An arginine on a β-strand, one of several around a patch of leucines and alanines, was the landmark of this binding site. The target was a winged helix DNA-binding protein from Sphingomonas, possibly just one domain of it, and the binder was a 94-residue minibinder.

Target sequence: MTTLSISSYVMAPAPRRPTPSAAPRRSVSDGIIDVAQRAYALNERRTALMGEGLFGDPAWNIMLDLFLSECEGRPLCVTSVCVGARASSATALRYIALLRARGLLDRIADTVDKRRTYVRLTDRGWNAMVDLLDGERGAEAERSGRRGRAAR

Starting binder: GIRELIERGLDAAREFFTEEEIEELFREGGEDEFELSEEEMEAVRQAAAEVAAEIASRRARMEEEGEPSEEDEEELFLLAMELIFLINILENHQ

Here is the predicted structure of the unmutated complex.
Amino acid sequence: MTTLSISSYVMAPAPRRPTPSAAPRRSVSDGIIDVAQRAYALNERRTALMGEGLFGDPAWNIMLDLFLSECEGRPLCVTSVCVGARASSATALRYIALLRARGLLDRIADTVDKRRTYVRLTDRGWNAMVDLLDGERGAEAERSGRRGRAAR
Amino acid sequence: GIRELIERGLDAAREFFTEEEIEELFREGGEDEFELSEEEMEAVRQAAAEVAAEIASRRARMEEEGEPSEEDEEELFLLAMELIFLINILENHQ
Repeated sequence: MTTLSISSYVMAPAPRRPTPSAAPRRSVSDGIIDVAQRAYALNERRTALMGEGLFGDPAWNIMLDLFLSECEGRPLCVTSVCVGARASSATALRYIALLRARGLLDRIADTVDKRRTYVRLTDRGWNAMVDLLDGERGAEAERSGRRGRAAR
Repeated sequence: GIRELIERGLDAAREFFTEEEIEELFREGGEDEFELSEEEMEAVRQAAAEVAAEIASRRARMEEEGEPSEEDEEELFLLAMELIFLINILENHQ
């Protein structure tokens, strides 16, 4: 009985919940948001084309999903974070615990419905993601400039 | 200390999971062996204590109110799983 319940959480997709109260949006340049959105789309396409479970990058997926959610003011509950990790819920929960231990994310209680808990980046986690994505934005711009000239 | 926190966490988890299930969750949590600083380990200890306290608080409310919703039960179950993974981190650091 109880083993079946754990297996369900390992295999079952988490239900998405509507967000009754918006979180404040974090401000960042559109260029950095664009890099993050493309990275997210690439991860989705990778899974669609090659299948789940082949590429183990749950911590990155969690951080990226949280980054985009906070740009949009869209808080994520734990179950939504688990879906975005693209791994089993058990694996996602372990990485949430590890990322929390590293001071990169934390749990926040919902001020409207205190039975709900959301996950958010700490300032340290947010700043790390901004720094990372800003570096990639600059590299992409330089590559695009070279290709634009070559395409003539 | 840490040993007492681990024991209390496991006692709380045993209210939701059998010993076989706890062992399965430890295996599912993987065998990450990266080092955590003393500051990071303190954050893990504090997180484990916080999660254990939240579990107790929610159980007290659910007993007082008498008919927990499916959402209440799901949130409690997720907290219990999180506690297991936090305890696993503490054990791997011993």

All structures here were modelled, and every outcome was a computed assessment of the interface, unconfirmed by experiment. Each mutant was made from, and compared with, the best binder so far, called the working design. Substitutions always refer to the binder.

The first mutant combined phenylalanine 34 to glutamate with leucine 86 to tryptophan, and came out behind in the prediction. Loop residue Phe34 had rested against the target's Leu98 and Arg102, and Leu86, in helix 4, against its Ala97. The mutant could not be placed reliably, so neither lost hydrophobic contact nor crowding could be singled out.

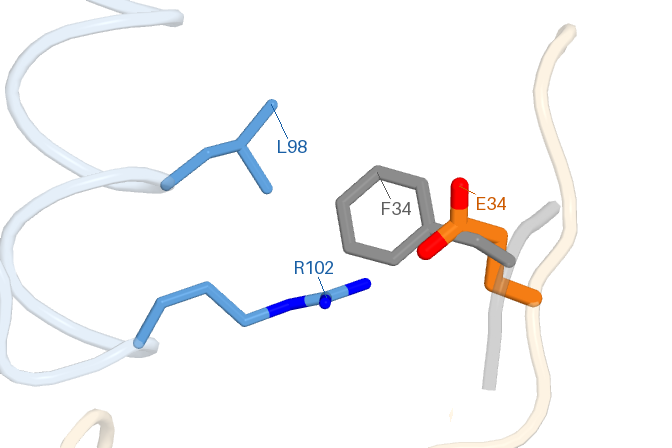
Phenylalanine 34 to glutamate, overlaid on the earlier pose near target Leu98 and Arg102, with the old side chain gray, the new one orange and target residues blue. In every panel, a dashed line is a polar contact in that particular model; the text follows the consensus of the predictions, so the two can differ.

Aspartate 32 to serine, together with leucine 79 to threonine, came out far ahead. The loop gave up Asp32's salt bridge to target Arg94, and Ser32 found no lasting partner. In helix 4, Leu79 had only grazed target Arg107, whereas threonine hydrogen-bonded to it. The binder's Glu54 also gained bonds to Arg107 and Thr117, and its Glu65 to Arg115. A hydroxyl plausibly suited this polar spot, though neither substitution was tested alone. Both entered the working design.

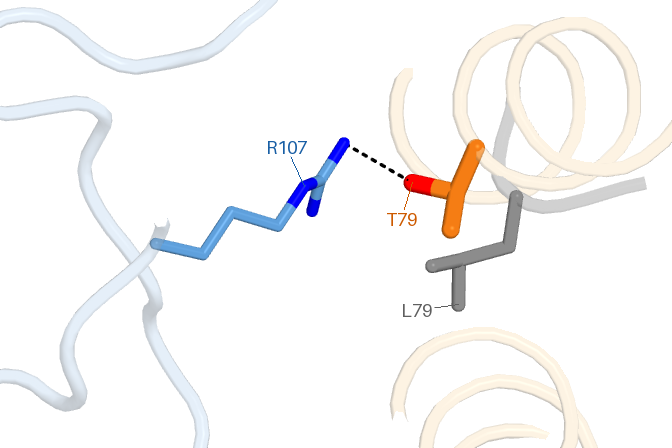
Leucine 79 to threonine beside target Arg107.

Glutamate 74 to arginine fell behind. This helix 4 glutamate had packed against and hydrogen-bonded to target Tyr9, and paired with Arg17. Arginine merely brushed the target's Tyr9 and Thr79, probably because a positive charge was unwelcome near Arg17.

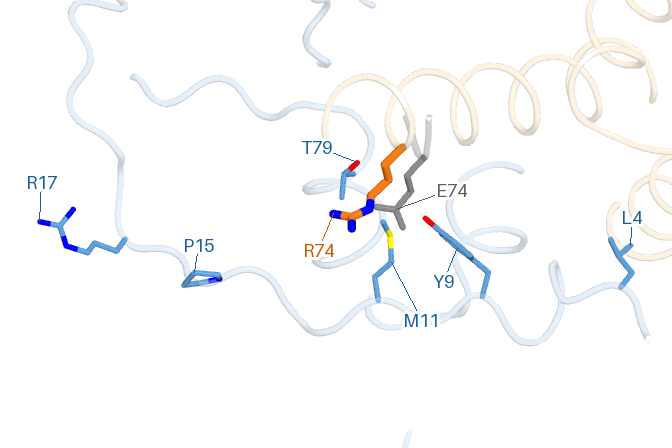
Glutamate 74 to arginine, with target Tyr9, Arg17 and Thr79.

With glycine 29 to glutamate, in helix 2, the prediction put the mutant behind. Glycine's backbone had hydrogen-bonded to target Arg94. Glutamate lay against that arginine without forming a salt bridge, apparently a poor trade.

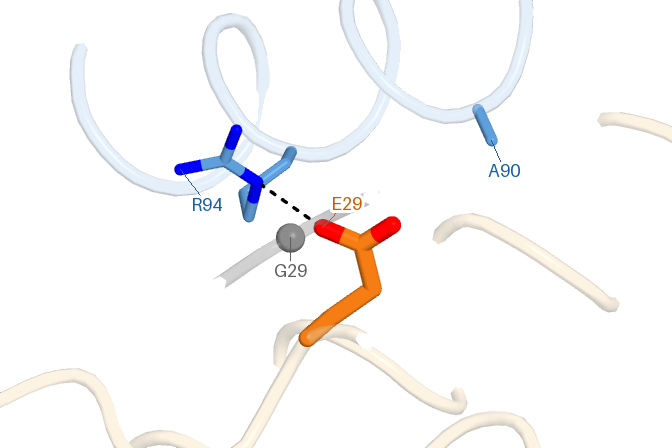
Glycine 29 to glutamate near target Ala90 and Arg94.

Glutamate 21 to valine, also in helix 2, came out behind. Both side chains leaned on target Ile6, so the local contact explained little. Elsewhere, the binder's Phe34 and Glu35 picked up contacts with target Arg102, while its Glu65 lost the salt bridge to Arg115.

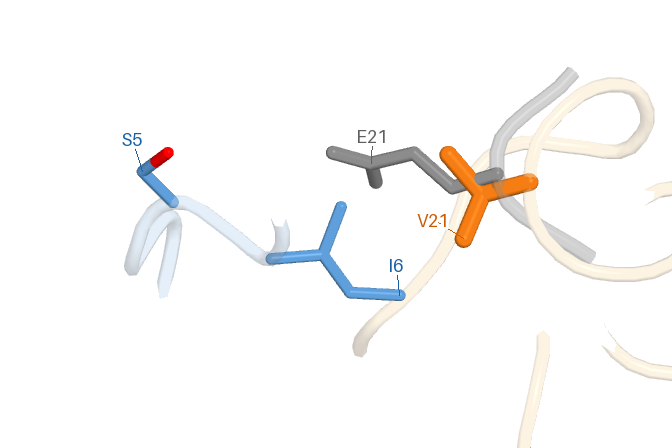
Glutamate 21 to valine beside target Ser5 and Ile6.

Pairing leucine 78 to methionine with glutamate 82 to aspartate left the design far behind. In helix 4, Leu78 had nestled among the target's Tyr9, Val78, Thr79 and Leu93, while Glu82 bridged its Arg100 and Arg107. No dependable binding mode emerged. Methionine's flexibility or aspartate's shorter reach might have been responsible, conservative as both substitutions looked.

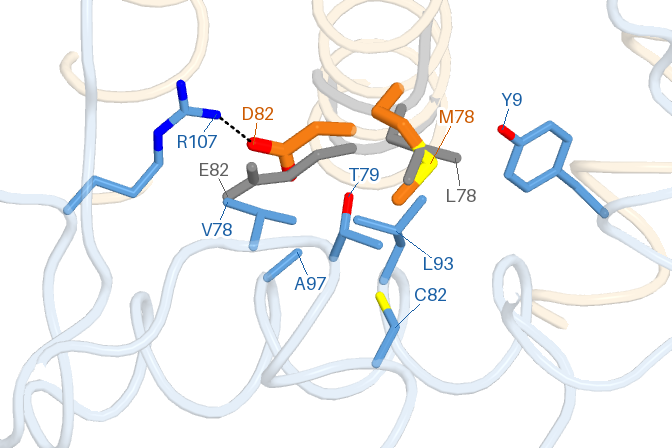
Leucine 78 to methionine and glutamate 82 to aspartate, with target Tyr9, Val78, Leu93 and Arg107.

Alanine 43 to asparagine came out ahead. From helix 3, alanine had scarcely reached the target's Arg100 and Ala101. Asparagine packed against Ala101 and hydrogen-bonded to its backbone. Carbonyls near the end of a helix often lack partners, which probably made an amide a good fit. Asn43 joined the working design.

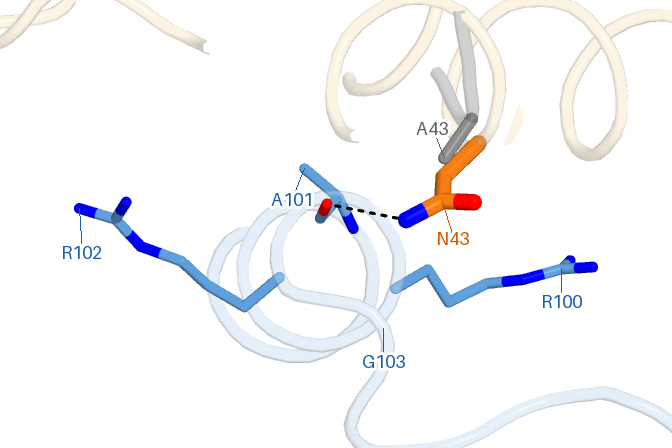
Alanine 43 to asparagine beside target Arg100 through Gly103.

Glutamate 24 to tryptophan finished about level. The ring extended this helix 2 position's contact from target Ile6 to Val10 as well, but binder Glu75 lost a hydrogen bond to target Thr79. The two effects may have cancelled, and Glu24 stayed.

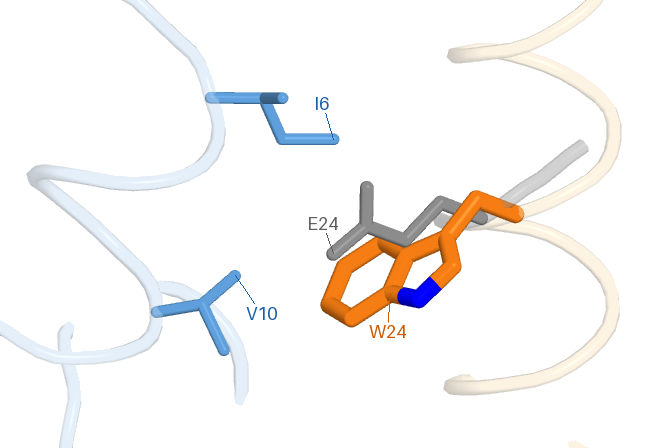
Glutamate 24 to tryptophan near target Ile6 and Val10.

Asparagine 43 to glutamate landed far behind in the prediction. The hydrogen bond and packing with target Ala101 gave way to a glancing touch, and a salt bridge from binder Glu74 to target Arg17 did not compensate. A carboxylate cannot donate a hydrogen bond to a carbonyl, which likely mattered more than the arginines nearby.

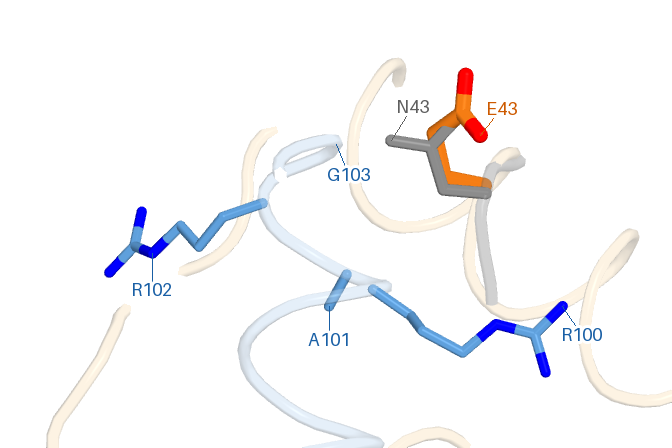
Asparagine 43 to glutamate beside target Arg100 through Gly103.

Glutamate 73 to alanine made no real difference and was not kept. Either side chain at this helix 4 position only skimmed target Leu4.

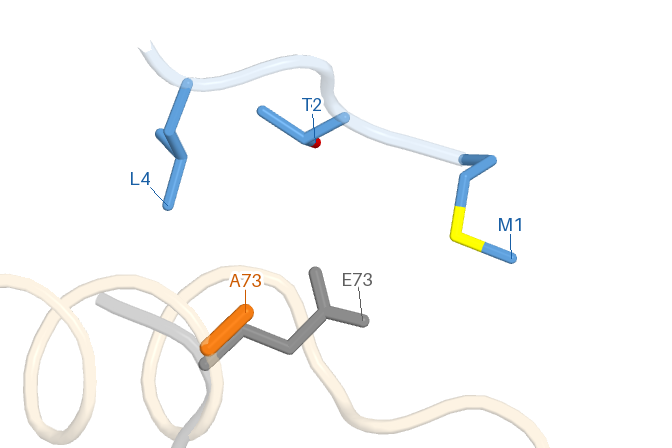
Glutamate 73 to alanine near target Met1, Thr2 and Leu4.

Alanine 47 to leucine, in helix 3, came out behind. Leucine still sat against target Arg100, but the binder lost Glu50's salt bridge to that arginine, Glu40's contact with Ala101 and Glu54's hydrogen bond to Thr117. The extra bulk may have nudged the helix away, outweighing new contacts with the target's Tyr95, Arg116 and Arg17.

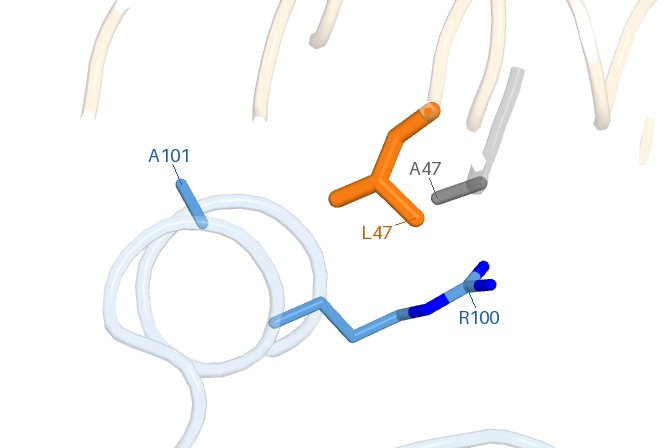
Alanine 47 to leucine beside target Arg100 and Ala101.

The prediction placed alanine 47 to lysine, combined with leucine 86 to phenylalanine, far behind. Lysine paired with target Asp106 but brought its positive charge close to Arg100. Phe86 kept the contact with target Ala97 and also reached Arg100. The bonds from binder Glu50 and Glu54 vanished again, consistent with crowding at position 47, although phenylalanine could have shared the blame.

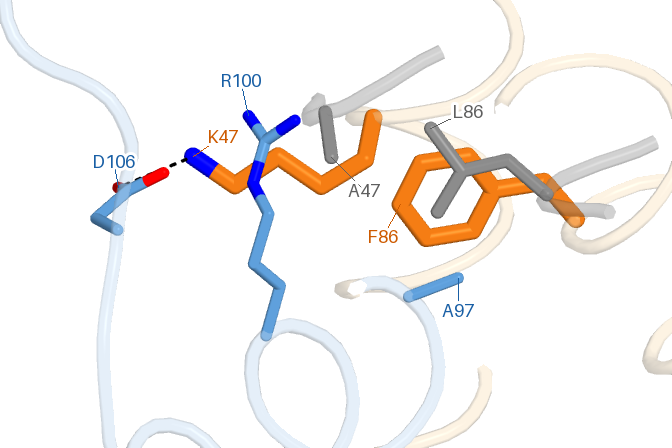
Alanine 47 to lysine and leucine 86 to phenylalanine, with target Ala97, Arg100 and Asp106.

Glutamate 73 to leucine came out roughly even. Like alanine, leucine hardly met target Leu4, suggesting a position too peripheral to matter. The working design retained glutamate.

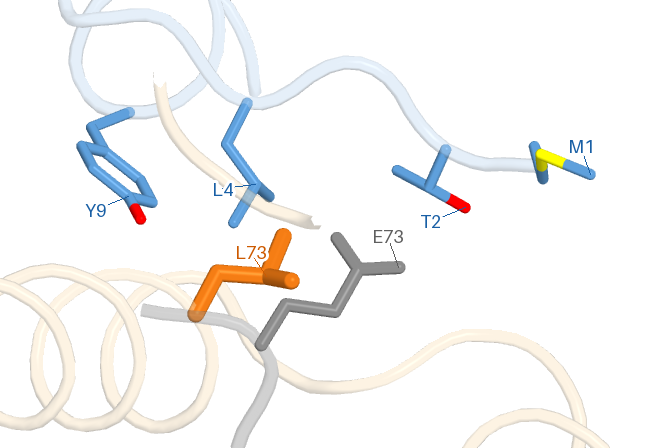
Glutamate 73 to leucine near target Leu4 and Tyr9.

Glutamate 50 to tryptophan moved the design ahead. This helix 3 glutamate had paired with target Arg100 but also sat near the like-charged Asp106. Tryptophan instead lay against the target's Arg107 and Thr117. Aromatic rings pack well on arginine, and this, with relief of the repulsion, presumably outweighed the lost salt bridge. The binder also gave up Glu54's bonds to Arg107 and Thr117 and Glu75's contact with Cys77. Trp50 was carried forward.

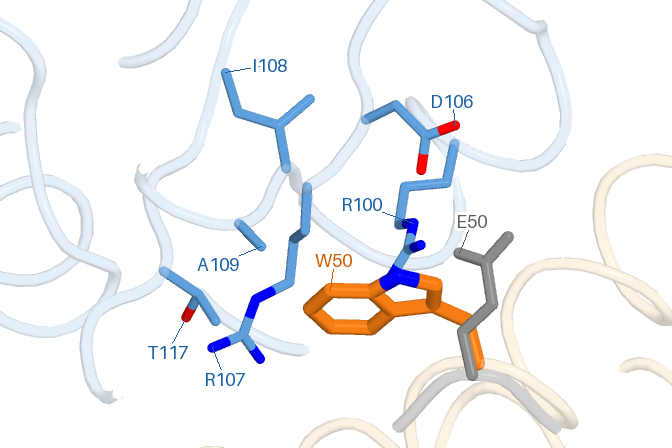
Glutamate 50 to tryptophan, with target Arg100, Asp106, Arg107 and Thr117.

Glutamate 21 to histidine came out behind. Glutamate by then only grazed target Ile6, and histidine made no persistent contact. Since valine had also trailed, the acid may have helped through long-range attraction to the basic target, but the contacts did not settle it.

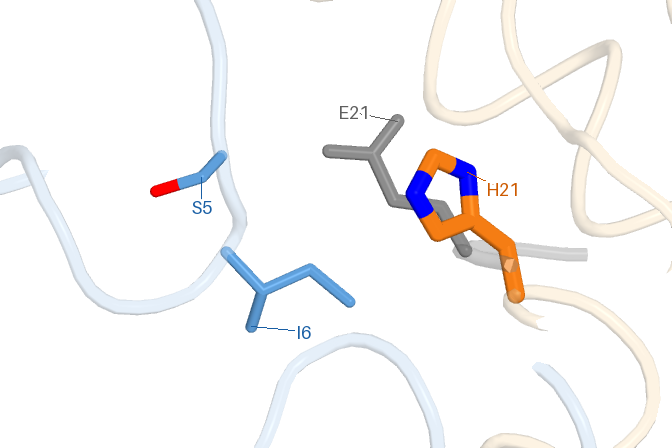
Glutamate 21 to histidine beside target Ser5 and Ile6.

Leucine 25 to alanine, in helix 2, also ended up behind. Alanine still touched target Ile6, and binder Phe77 gained contact with target Ser5, but a methyl group probably covered the isoleucine less well.

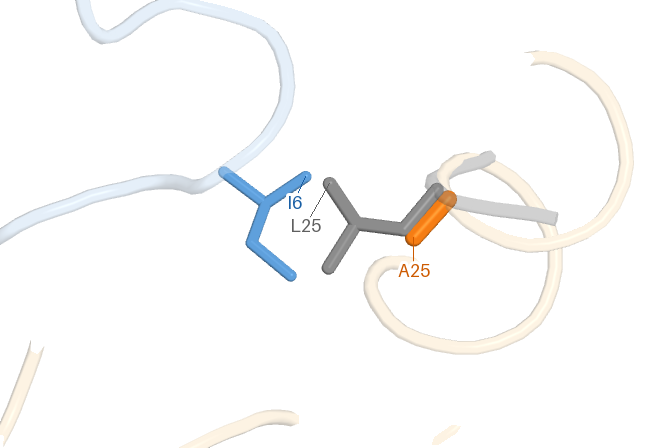
Leucine 25 to alanine beside target Ile6.

A helix 3 mutant carrying glutamate 40 to leucine and glutamate 54 to tyrosine fell behind. Leucine stayed against target Arg102 but lost the salt bridge to it and the contact with Ala101. Tyrosine, unlike the loosely placed Glu54, packed against target Thr117 and hydrogen-bonded to the backbone of Arg115, while binder Arg58 lost its own bond to that backbone. The missing salt bridge was a plausible cause, though it was not isolated.

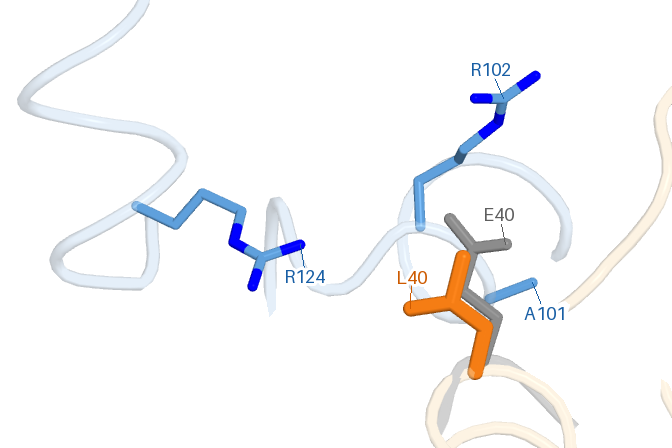
Glutamate 40 to leucine, with target Ala101, Arg102 and Arg124.

Glutamate 75 to aspartate plus methionine 81 to tyrosine, both in helix 4, came out far behind. Glu75 had packed against target Val78, whereas the shorter aspartate only skimmed it and nearby residues. Tyr81 kept methionine's partners, target Ala90 and Leu93, but may have been too bulky or polar for them. Either substitution could have been at fault.

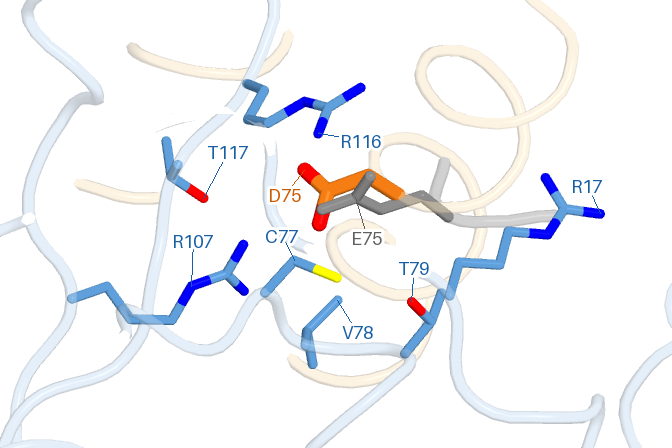
Glutamate 75 to aspartate, with target Cys77, Val78, Thr79 and Arg107.

The best design overall therefore carried Ser32, Asn43, Trp50 and Thr79. It came out far ahead of the start in the prediction, with a confidently modelled interface.

Final binder: GIRELIERGLDAAREFFTEEEIEELFREGGESEFELSEEEMENVRQAAAWVAAEIASRRARMEEEGEPSEEDEEELFLTAMELIFLINILENHQ

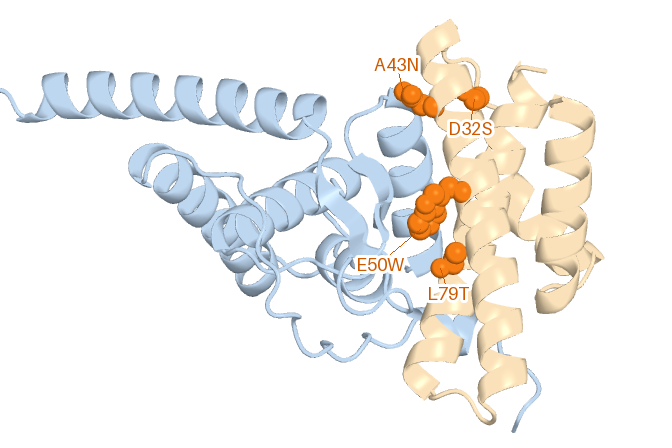
The final complex, with the target pale blue, the binder pale orange and side chains differing from the start as orange spheres.

For this target, the predictions favored a hydrophobic core with well-matched polar edges. The binder's Leu78, Met81, Phe85, Leu86 and Ile89 covered the target's Val78, Ala90, Leu93, Ala97 and Leu98, while its Leu25 met Ile6 and its Phe77 met Tyr9. Around that core, binder glutamates at 40 and 82 paired with target arginines, and Glu65 and Asp72 held Arg115. Much of this rested on modelled contacts or paired substitutions.

The clearest single preferences were a neutral hydrogen-bond donor at binder position 43 for the backbone of target Ala101, a small residue at 47, and a large aromatic at 50 against Arg107 and Thr117. Threonine at 79 was favored alongside serine at 32. The predictions argued against a positive charge at 74, glutamate at 29 or 43, trimming Leu25, and replacing Glu21 with valine or histidine. Every mutant that altered position 78, 81 or 86 trailed, though each carried a second substitution. Even on this arginine-rich surface, an acid appeared to need the right position and reach to help.